Substitutions in a nanobody against a bacterial 5'-deoxynucleotidase

Our target is a bacterial 5'-deoxynucleotidase, with this sequence: MTGQVADLLFEAKFLKEIPRSGFQFLGAGKESVAEHSFMTVFIAFVLSTMEPEIDARKLVAMCIVHDLPESRIGDLNNVQKAYVKANETRALEDLGGTSSLKAGIAGLLSEFNAGTSAEARLAKDADQLGLILELKDLIDKGYAPAHKWLPYVLDRLQTGSGRQIADEILATERDRWWMKNYLDSPESSL

We start from this nanobody, numbered sequentially along its chain, as is the target: EVQLVESGGGLVKPGGSLRLSCAASGFAIEFYNMAWFRQAPGKEREFVSAIEWDGDTEYADSVKGRFTISRDNAKNSLYLQMNSLRAEDTAVYYCAAAYLGVGEESMNYWGQGTLVTVSS

Computed backbone of the complex, before any changes:
Amino acid sequence: MTGQVADLLFEAKFLKEIPRSGFQFLGAGKESVAEHSFMTVFIAFVLSTMEPEIDARKLVAMCIVHDLPESRIGDLNNVQKAYVKANETRALEDLGGTSSLKAGIAGLLSEFNAGTSAEARLAKDADQLGLILELKDLIDKGYAPAHKWLPYVLDRLQTGSGRQIADEILATERDRWWMKNYLDSPESSL
Amino acid sequence: EVQLVESGGGLVKPGGSLRLSCAASGFAIEFYNMAWFRQAPGKEREFVSAIEWDGDTEYADSVKGRFTISRDNAKNSLYLQMNSLRAEDTAVYYCAAAYLGVGEESMNYWGQGTLVTVSS
């Protein structure tokens, strides 16, 4: 069938339009599912360099596709989940792409959702670290309510590498990576 | 990496005071629940006091009114001011940190402990 891969690509592109719903309850911040997915994948890449025994290709691929069903289901938050039951199985069945590509994506999502493999545990941590980074950014901007969420997100971390990165995020000011150029250079003015 | 290093233990007479310190490195204590536990010889480790990330404090009944937990986020340090010490306070005191909860089973990080001896 013509366009099977293109159908998948347009579906994935649509994640740019799906808002992350948790920020509505937090009362600040904004992120699309696509933006979240990029950060999750980047953090997974970082975690892969810390974990020599894992399958880095599988870890990164798992993170790339982990929220793909949200193109159809949206990003359901914990309040919505009390009233809405998503049919993820059917969303995956209806996915575009070749039979081989669909099977590969389904396998990665199944492993991610089960959450028991070393790669899946790291992928879950990468997902949570993305949120930890957003919460820390808001805290550094002075948004105190984000502080209330932080303990619960930290408690979901499952791996030593994930906890190490979380500890580092929390010890680092959001703007240090570029503000030091002004603080370390007397010729520079803000 | 992550370390919790206790200090300030020692020998003190009943009725005396001591101040324990716990220096943290590798993480920012501001975002964690911090706690003190103690273990007397031949006994199980027991909760002493905690200060939660939001500043709420808890104390074991046996130490209420005598011990005060505090922290200094700028120095990344936890403290336990121990007043009106009794022989029953003799123990190894441990600093600990958790993401959530204050119970022994919730602690993610532990120090090596500092010995406090209360004797005549």
């Amino acid at each position: 069938m013509t366009g099977q891969v293109a159908d998948l690509l347009f579906e994935a592109k649509f994640l740019k339009e799906i808002p992350r719903s948790g920020f509505q309850f937090l009362g600040a911040g904004k992120e699309s599912v696509a933006e979240h997915s990029f950060m999750t994948v980047f953090i997974a890449f970082v975690l892969s360099t810390m974990e020599p025994e894992i399958d880095a290709r599988k870890l990164v691929a798992m993170c790339i596709v982990h929220d793909l069903p949200e193109s159809r289901i949206g990003d359901l938050n914990n309040v919505q989940k009390a009233y809405v039951k998503a049919n993820e199985t059917r969303a995956l069945e209806d996915l575009g792409g070749t039979s081989s590509l669909k099977a590969g994506i389904a396998g990665l999502l199944s492993e991610f959702n089960a959450g028991t493999s070393a790669e899946a545990r790291l992928a879950k941590d990468a997902d949570q670290l993305g949120l930890i980074l957003e919460l820390k950014d808001l805290i550094d901007k002075g948004y105190a309510p984000a502080h209330k969420w932080l303990p619960y997100v930290l408690d979901r971390l499952q791996t030593g590498s994930g906890r190490q990165i979380a500890d580092e995020i929390l010890a680092t000011e959001r703007d240090r990576w570029w503000m030091k150029n002004y603080l370390d250079s007397p010729e520079s003015s803000l | 990496e992550v370390q919790l290093v206790e200090s300030g233990g020692g020998l003190v007479k009943p009725g005396g005071s001591l101040r324990l310190s716990c220096a943290a490195s590798g993480f920012a204590i501001e975002f964690y629940n911090m706690a003190w536990f103690r273990q007397a010889p031949g006994k199980e480790r027991e909760f002493v006091s905690a200060i939660e990330w939001d500043g709420d404090t808890e104390y074991a009944d046996s130490v209420k009114g005598r011990f005060t937990i505090s922290r200094d986020n700028a120095k990344n340090s936890l403290y336990l001011q121990m007043n009106s010490l009794r022989a029953e306070d003799t123990a190894v005191y441990y600093c600990a940190a958790a993401y959530l909860g204050v119970g022994e089973e919730s602690m993610n990080y532990w120090g090596q402990g500092t010995l406090v001896t209360v004797s005549s």

Every structure and outcome here is computed, and none comes from an experiment.

Round 1. We begin with Phe27Ile and Phe31Thr in the nanobody's CDR1 loop, a pair predicted to diminish binding. Originally, Phe27 rests against the target's Asp167, while Phe31 nestles among the target's Lys136, Ile139, His147, Leu150 and Leu170. The variant cannot be placed reliably, so its contacts are unknown. A small, polar threonine probably fills that largely hydrophobic pocket poorly, though we cannot separate the two substitutions.

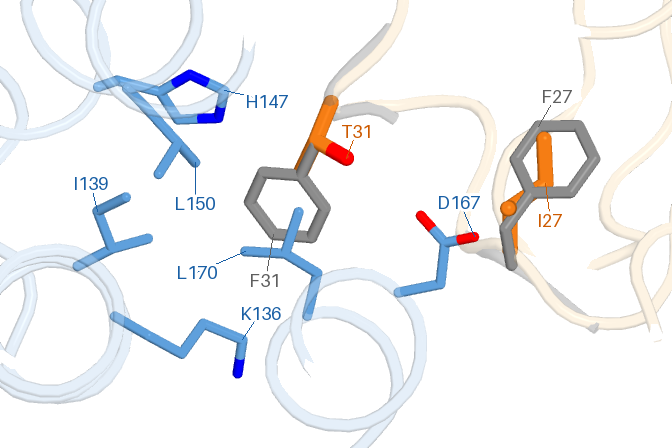
Phe31Thr and Phe27Ile overlaid on the earlier pose, with old side chains gray, new ones orange, and target residues, including Ile139, Leu150 and Asp167, blue. In every panel, a dashed line is a polar contact in that particular model; the text counts only contacts that most of the models share.

Round 2. Back on the starting design, Phe31Leu comes with Tyr99Trp in CDR3, and the modelled interaction gets weaker. Tyr99 had been lying against the target's Leu154, Asp155 and Arg163, and no dependable arrangement emerges for the new residues. Leucine stays hydrophobic and tryptophan stays aromatic, which suggests that shape matters at one or both sites.

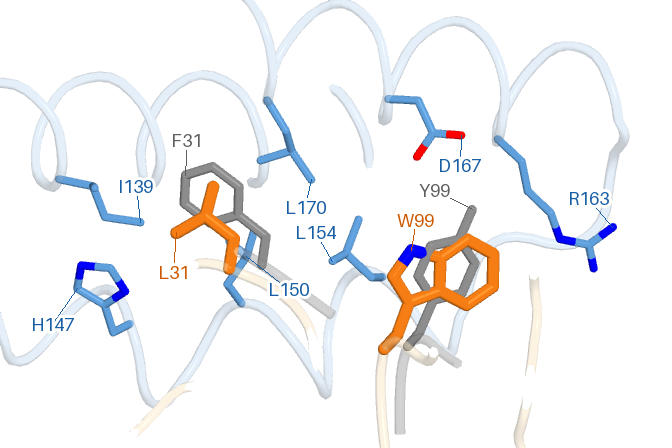
Phe31Leu and Tyr99Trp, with target residues including Ile139, Leu150, Leu154 and Arg163.

Round 3. Now take Tyr99Phe alone, which is computed to be unfavorable. Only a hydroxyl is removed, yet the nanobody's position becomes uncertain. With the target's charged Asp155 and Arg163 beside the ring, we can infer that this site prefers an aromatic side chain with a polar tip.

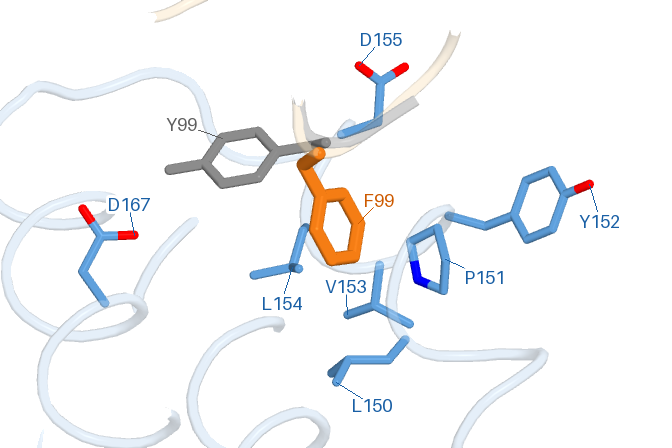
Tyr99Phe overlaid on the earlier pose, near the target's Leu154, Asp155 and Asp167.

Round 4. Glu30His in CDR1 and Ser106Ala in CDR3 are together predicted to boost binding. Where Glu30 only grazed the target's His147, His30 settles against it, and the nanobody's Tyr109 now leans on the target's Asp167 as well as hydrogen bonding to it. Position 106 makes no lasting contact either way. Ring packing at position 30 may help, but so may an indirect effect on CDR3. Both substitutions enter the running best.

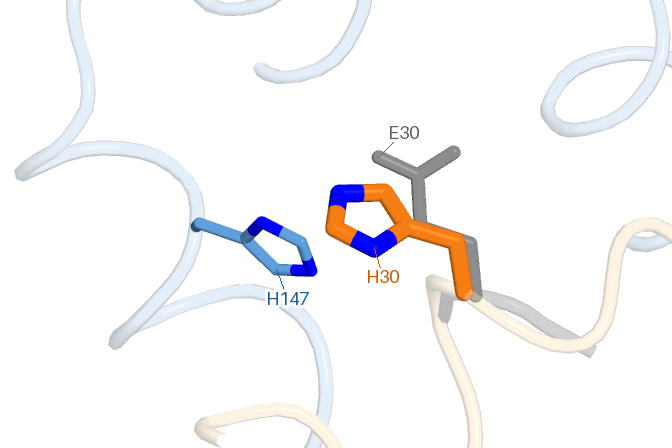
Glu30His beside the target's His147.

Round 5. With Tyr32Ala in CDR1 and Tyr109Arg in CDR3, the nanobody is predicted to bind far worse. Both tyrosines had hydrogen bonded to the target's Asp167, and Tyr32 also touched its Leu170. Arginine could in principle pair with aspartate, but no credible complex appears. The likely cost is losing rings that both pack and hold a hydroxyl toward the carboxylate.

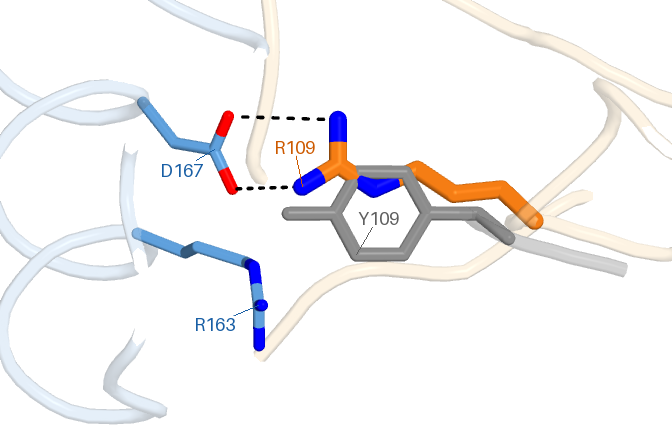
Tyr109Arg with the target's Arg163 and Asp167.

Round 6. Next come Phe31Ile and, in CDR3, Leu100Ile. The modelled interaction gets much weaker. Phe31 had occupied its pocket and Leu100 had lain against the target's Tyr152 and Asp155, whereas the variant has no clear placement. Isoleucine branches close to the backbone, so it may fit one or both sites badly despite being hydrophobic.

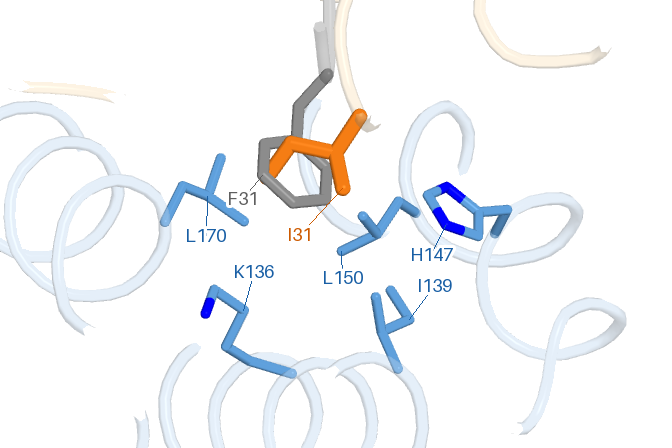
Phe31Ile among the target's Lys136, Ile139, His147, Leu150 and Leu170.

Round 7. Combining Tyr32Met with Trp53Tyr in CDR2 is computed to be strongly unfavorable. In the running best, Trp53 spreads across the target's His147, Lys148 and Pro151. We have no trustworthy new contacts, but tyrosine offers less surface than tryptophan, and methionine cannot reproduce Tyr32's hydrogen bond to the target's Asp167. Either loss could matter.

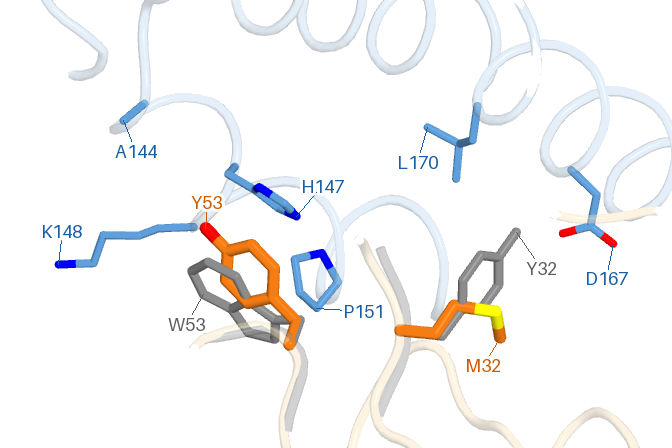
Trp53Tyr and Tyr32Met overlaid on the earlier pose, near the target's His147, Lys148, Pro151 and Asp167.

Round 8. With Gly26Leu in CDR1 and Asn108Tyr in CDR3, the design is predicted to bind better. Asn108 had no stable partner, but Tyr108 reaches the target's Arg163, and aromatic rings commonly pack well against arginine. Leu26 merely brushes the target's Asp167, as glycine did, and Ala171, while the nanobody's His30 loosens from the target's His147. The new ring contact is the likelier explanation, although it is not isolated. We carry both substitutions forward.

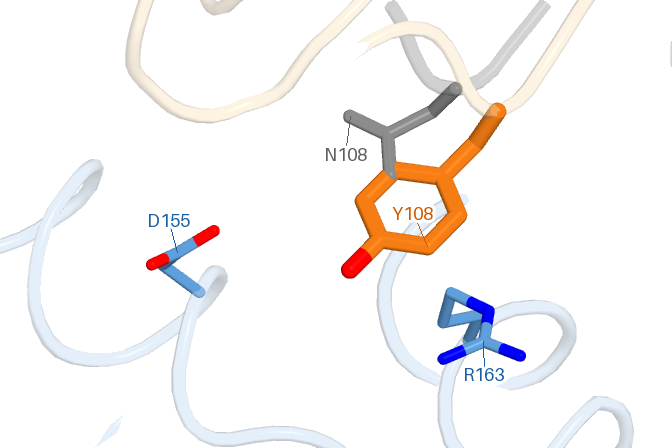
Asn108Tyr with the target's Asp155 and Arg163.

Round 9. His30Asn and Tyr32Lys are predicted to diminish binding sharply. His30 was by now hardly touching the target's His147, whereas Tyr32 engaged the target's Asp167 and Leu170. The variant's position is unresolved, but suspicion falls on position 32: a flexible, positively charged chain seems a poor replacement for tyrosine, even beside an aspartate.

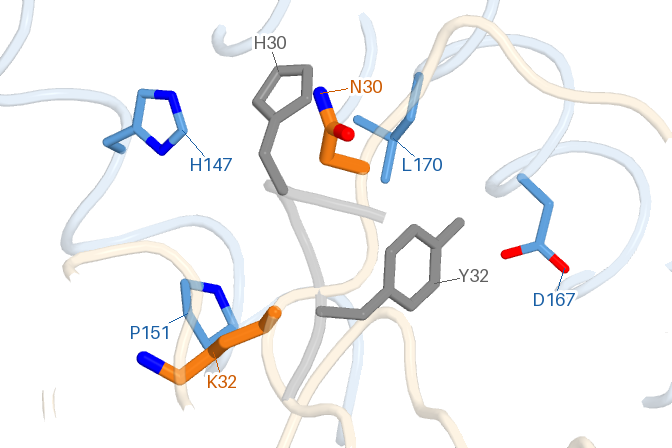
Tyr32Lys and His30Asn overlaid on the earlier pose, near the target's His147, Asp167 and Leu170.

Round 10. Here His30Glu restores the starting residue, alongside Trp53Thr. The modelled interaction gets far weaker, and no convincing complex emerges. Position 30 had only a glancing contact, and the starting design accommodated glutamate there. That points toward position 53, where threonine is probably too small to span the target's His147, Lys148 and Pro151.

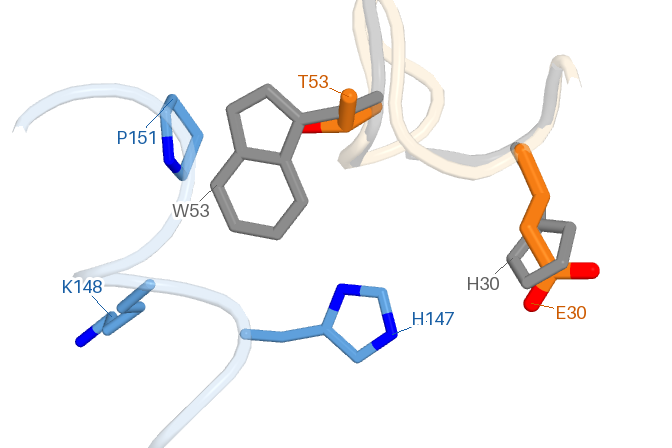
Trp53Thr and His30Glu overlaid on the earlier pose, with the target's His147, Lys148 and Pro151.

Round 11. Ala98Ser and Tyr108His, both in CDR3, leave predicted binding essentially unchanged. Neither residue at position 98 holds a contact with the target, and His108 lies against the target's Arg163 as tyrosine did. This site apparently accepts either flat ring. The running best keeps Ala98 and Tyr108.

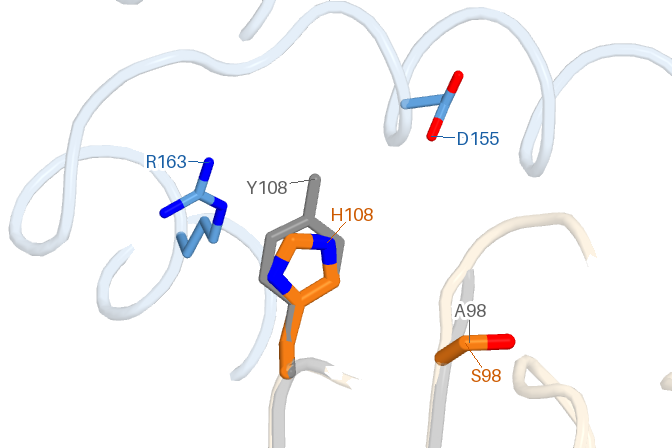
Tyr108His and Ala98Ser, with the target's Asp155 and Arg163.

Round 12. A design carrying Tyr32Val and Tyr99Thr is predicted to bind much worse. In the current running best, Tyr99 joins Tyr32 in hydrogen bonding to the target's Asp167, while resting on its Leu154 and Arg163. The replacements cannot be located with confidence. Valine has no hydroxyl, and threonine presumably holds its own too near the backbone to reach.

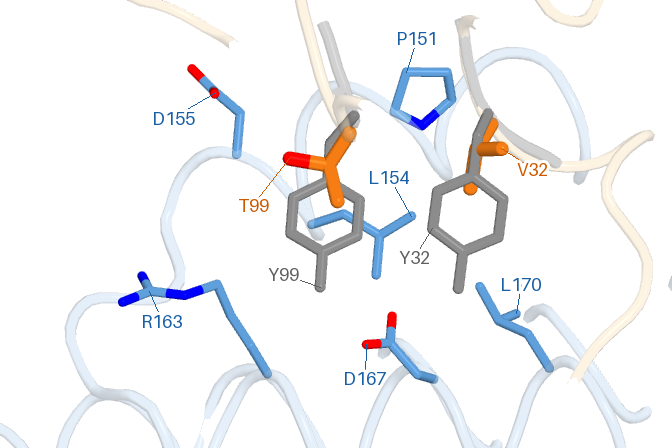
Tyr99Thr and Tyr32Val overlaid on the earlier pose, near the target's Leu154, Arg163, Asp167 and Leu170.

Round 13. Trp53Ala with Leu100Arg is computed to be highly unfavorable. Alanine removes the broad ring that covered the target around Pro151, and arginine brings a long, charged chain where leucine met the target's Tyr152 and Asp155. With no settled placement, we have no evidence of a salt bridge to that aspartate. Lost packing is a plausible cause at either position.

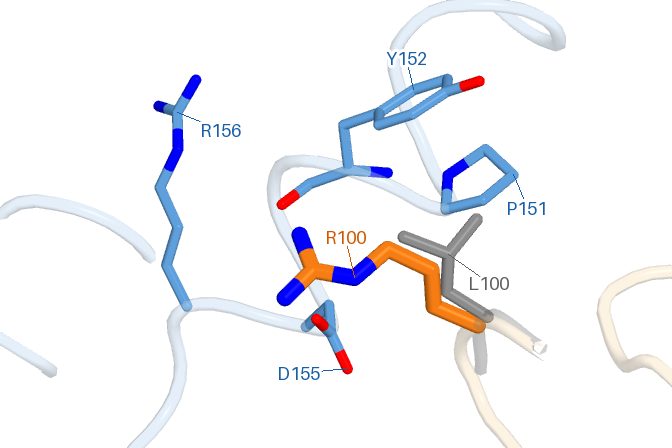
Leu100Arg overlaid on the earlier pose, with the target's Pro151, Tyr152, Asp155 and Arg156.

Round 14. On its own, Phe31Trp is predicted to diminish binding. Tryptophan keeps the same pocket neighbors and adds a hydrogen bond to the backbone of the target's Leu170, while the nanobody's Tyr108 gains one to the target's Asp155. These contacts do not explain the result. Perhaps the larger ring crowds the pocket; in any case, extra hydrogen bonds do not guarantee a better prediction.

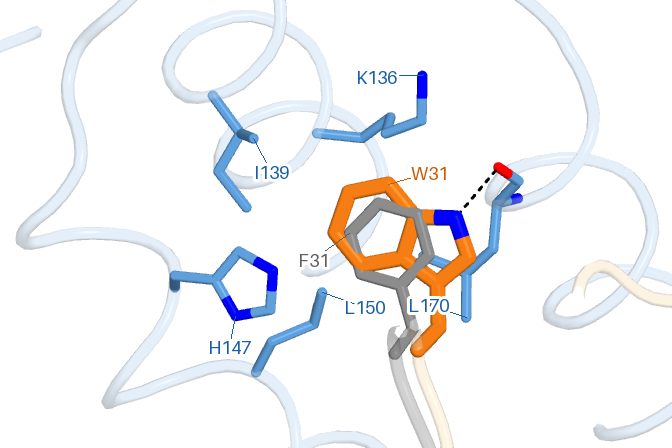
Phe31Trp among the target's Lys136, Ile139, His147, Leu150 and Leu170.

Round 15. With Tyr32Ile and Tyr99Ile, the modelled interaction gets much weaker. The variant's contacts are uncertain, but neither isoleucine side chain can replace a tyrosine's hydrogen bond to the target's Asp167. Hydrophobic bulk alone appears insufficient, even with the target's Leu154 and Leu170 close by.

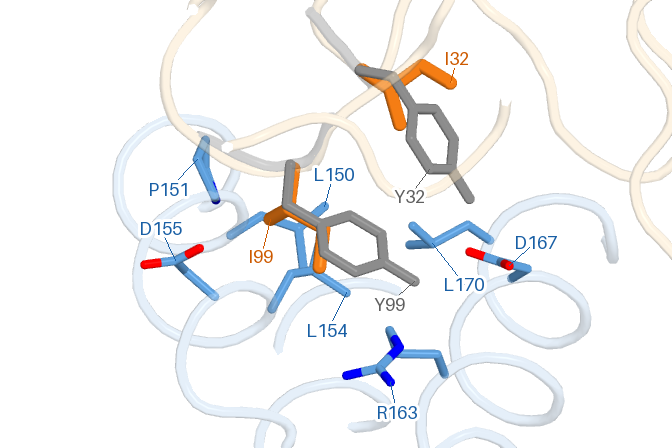
Tyr99Ile and Tyr32Ile overlaid on the earlier pose, near the target's Leu154, Asp167 and Leu170.

Round 16. The single substitution Phe27Met, in CDR1, is computed to be favorable. By this stage Phe27 only skims the target's Asp167 and Ala171, and Met27 has no persistent target contact, so direct contacts offer no explanation. A more flexible side chain might help the loop settle. Met27 joins the running best.

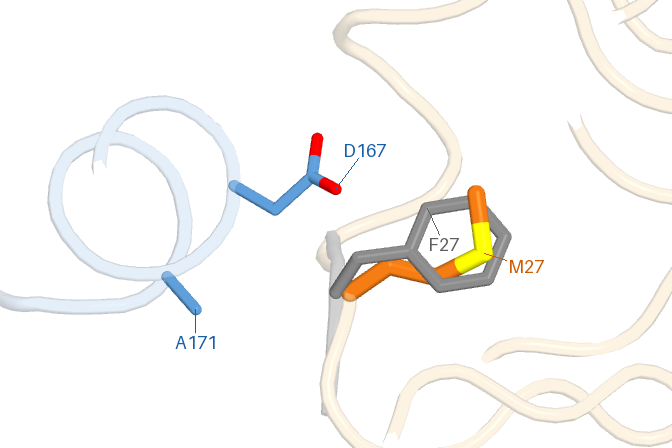
Phe27Met with the target's Asp167 and Ala171.

Round 17. With Tyr99Asn alone, the nanobody is predicted to bind far worse. Asn99 still touches the target's Leu154, but the packing against its Arg163 and the hydrogen bond to its Asp167 are gone. Recall that phenylalanine also fell short here. Together, these rounds suggest that position 99 needs both the ring's reach and its hydroxyl.

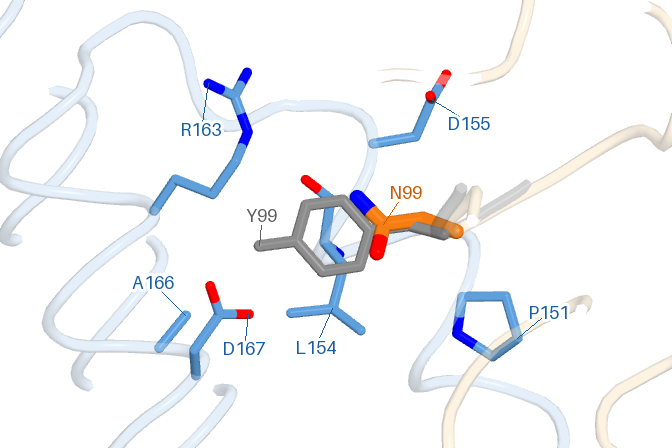
Tyr99Asn, with target residues including Leu154, Arg163 and Asp167.

Round 18. Phe31Ile and Leu100Ile return, now on the updated running best, and are predicted to diminish binding greatly. Phe31's pocket contacts and Leu100's packing against the target's Tyr152 and Asp155 again give way to an uncertain placement. The substitutions adopted since round 6 evidently do not compensate for this pair.

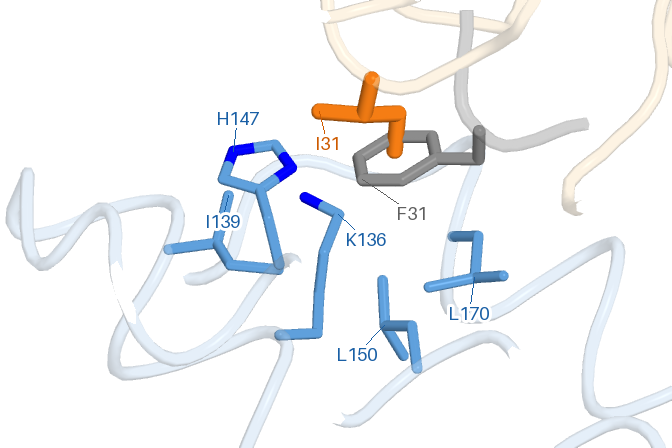
Phe31Ile with the target's Lys136, Ile139, His147, Leu150 and Leu170.

The best design overall is the one from round 16, carrying Gly26Leu, Phe27Met, Glu30His, Ser106Ala and Asn108Tyr. It is predicted to bind far better than the start, with moderate confidence in its modelled interface.

Here is its sequence: EVQLVESGGGLVKPGGSLRLSCAASLMAIHFYNMAWFRQAPGKEREFVSAIEWDGDTEYADSVKGRFTISRDNAKNSLYLQMNSLRAEDTAVYYCAAAYLGVGEEAMYYWGQGTLVTVSS

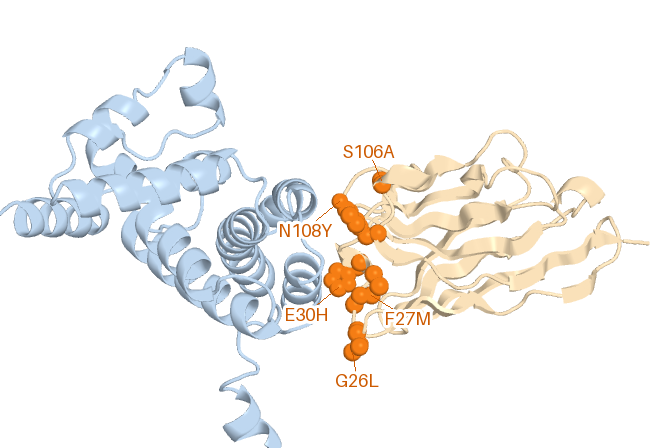
The whole final complex, with the target pale blue, the nanobody pale orange, and side chains that differ from the start as orange spheres.

So what does this target want from a binder? The predictions favor a largely aromatic surface fitted against its helices. At nanobody position 31, they favor phenylalanine in the pocket formed by the target's Lys136, Ile139, His147, Leu150 and Leu170. They favor tyrosines at 32, 99 and 109, whose rings pack while their hydroxyls can converge on the target's Asp167. Trp53 supplies a broad face for the target's His147, Lys148 and Pro151, and Leu100 covers its Tyr152 and Asp155. The evidence is firmest at 31 and 99, since the other core positions change only in pairs.

The predicted gains come around this core. A ring at nanobody position 108, tyrosine or histidine, suits the target's Arg163, and methionine is preferred to phenylalanine at 27, for reasons the contacts leave open. The predictions argue against shrinking the core aromatics, replacing core residues with beta-branched or charged ones, enlarging Phe31, or removing Tyr99's hydroxyl. They favor keeping the central side chains and exploring the rim.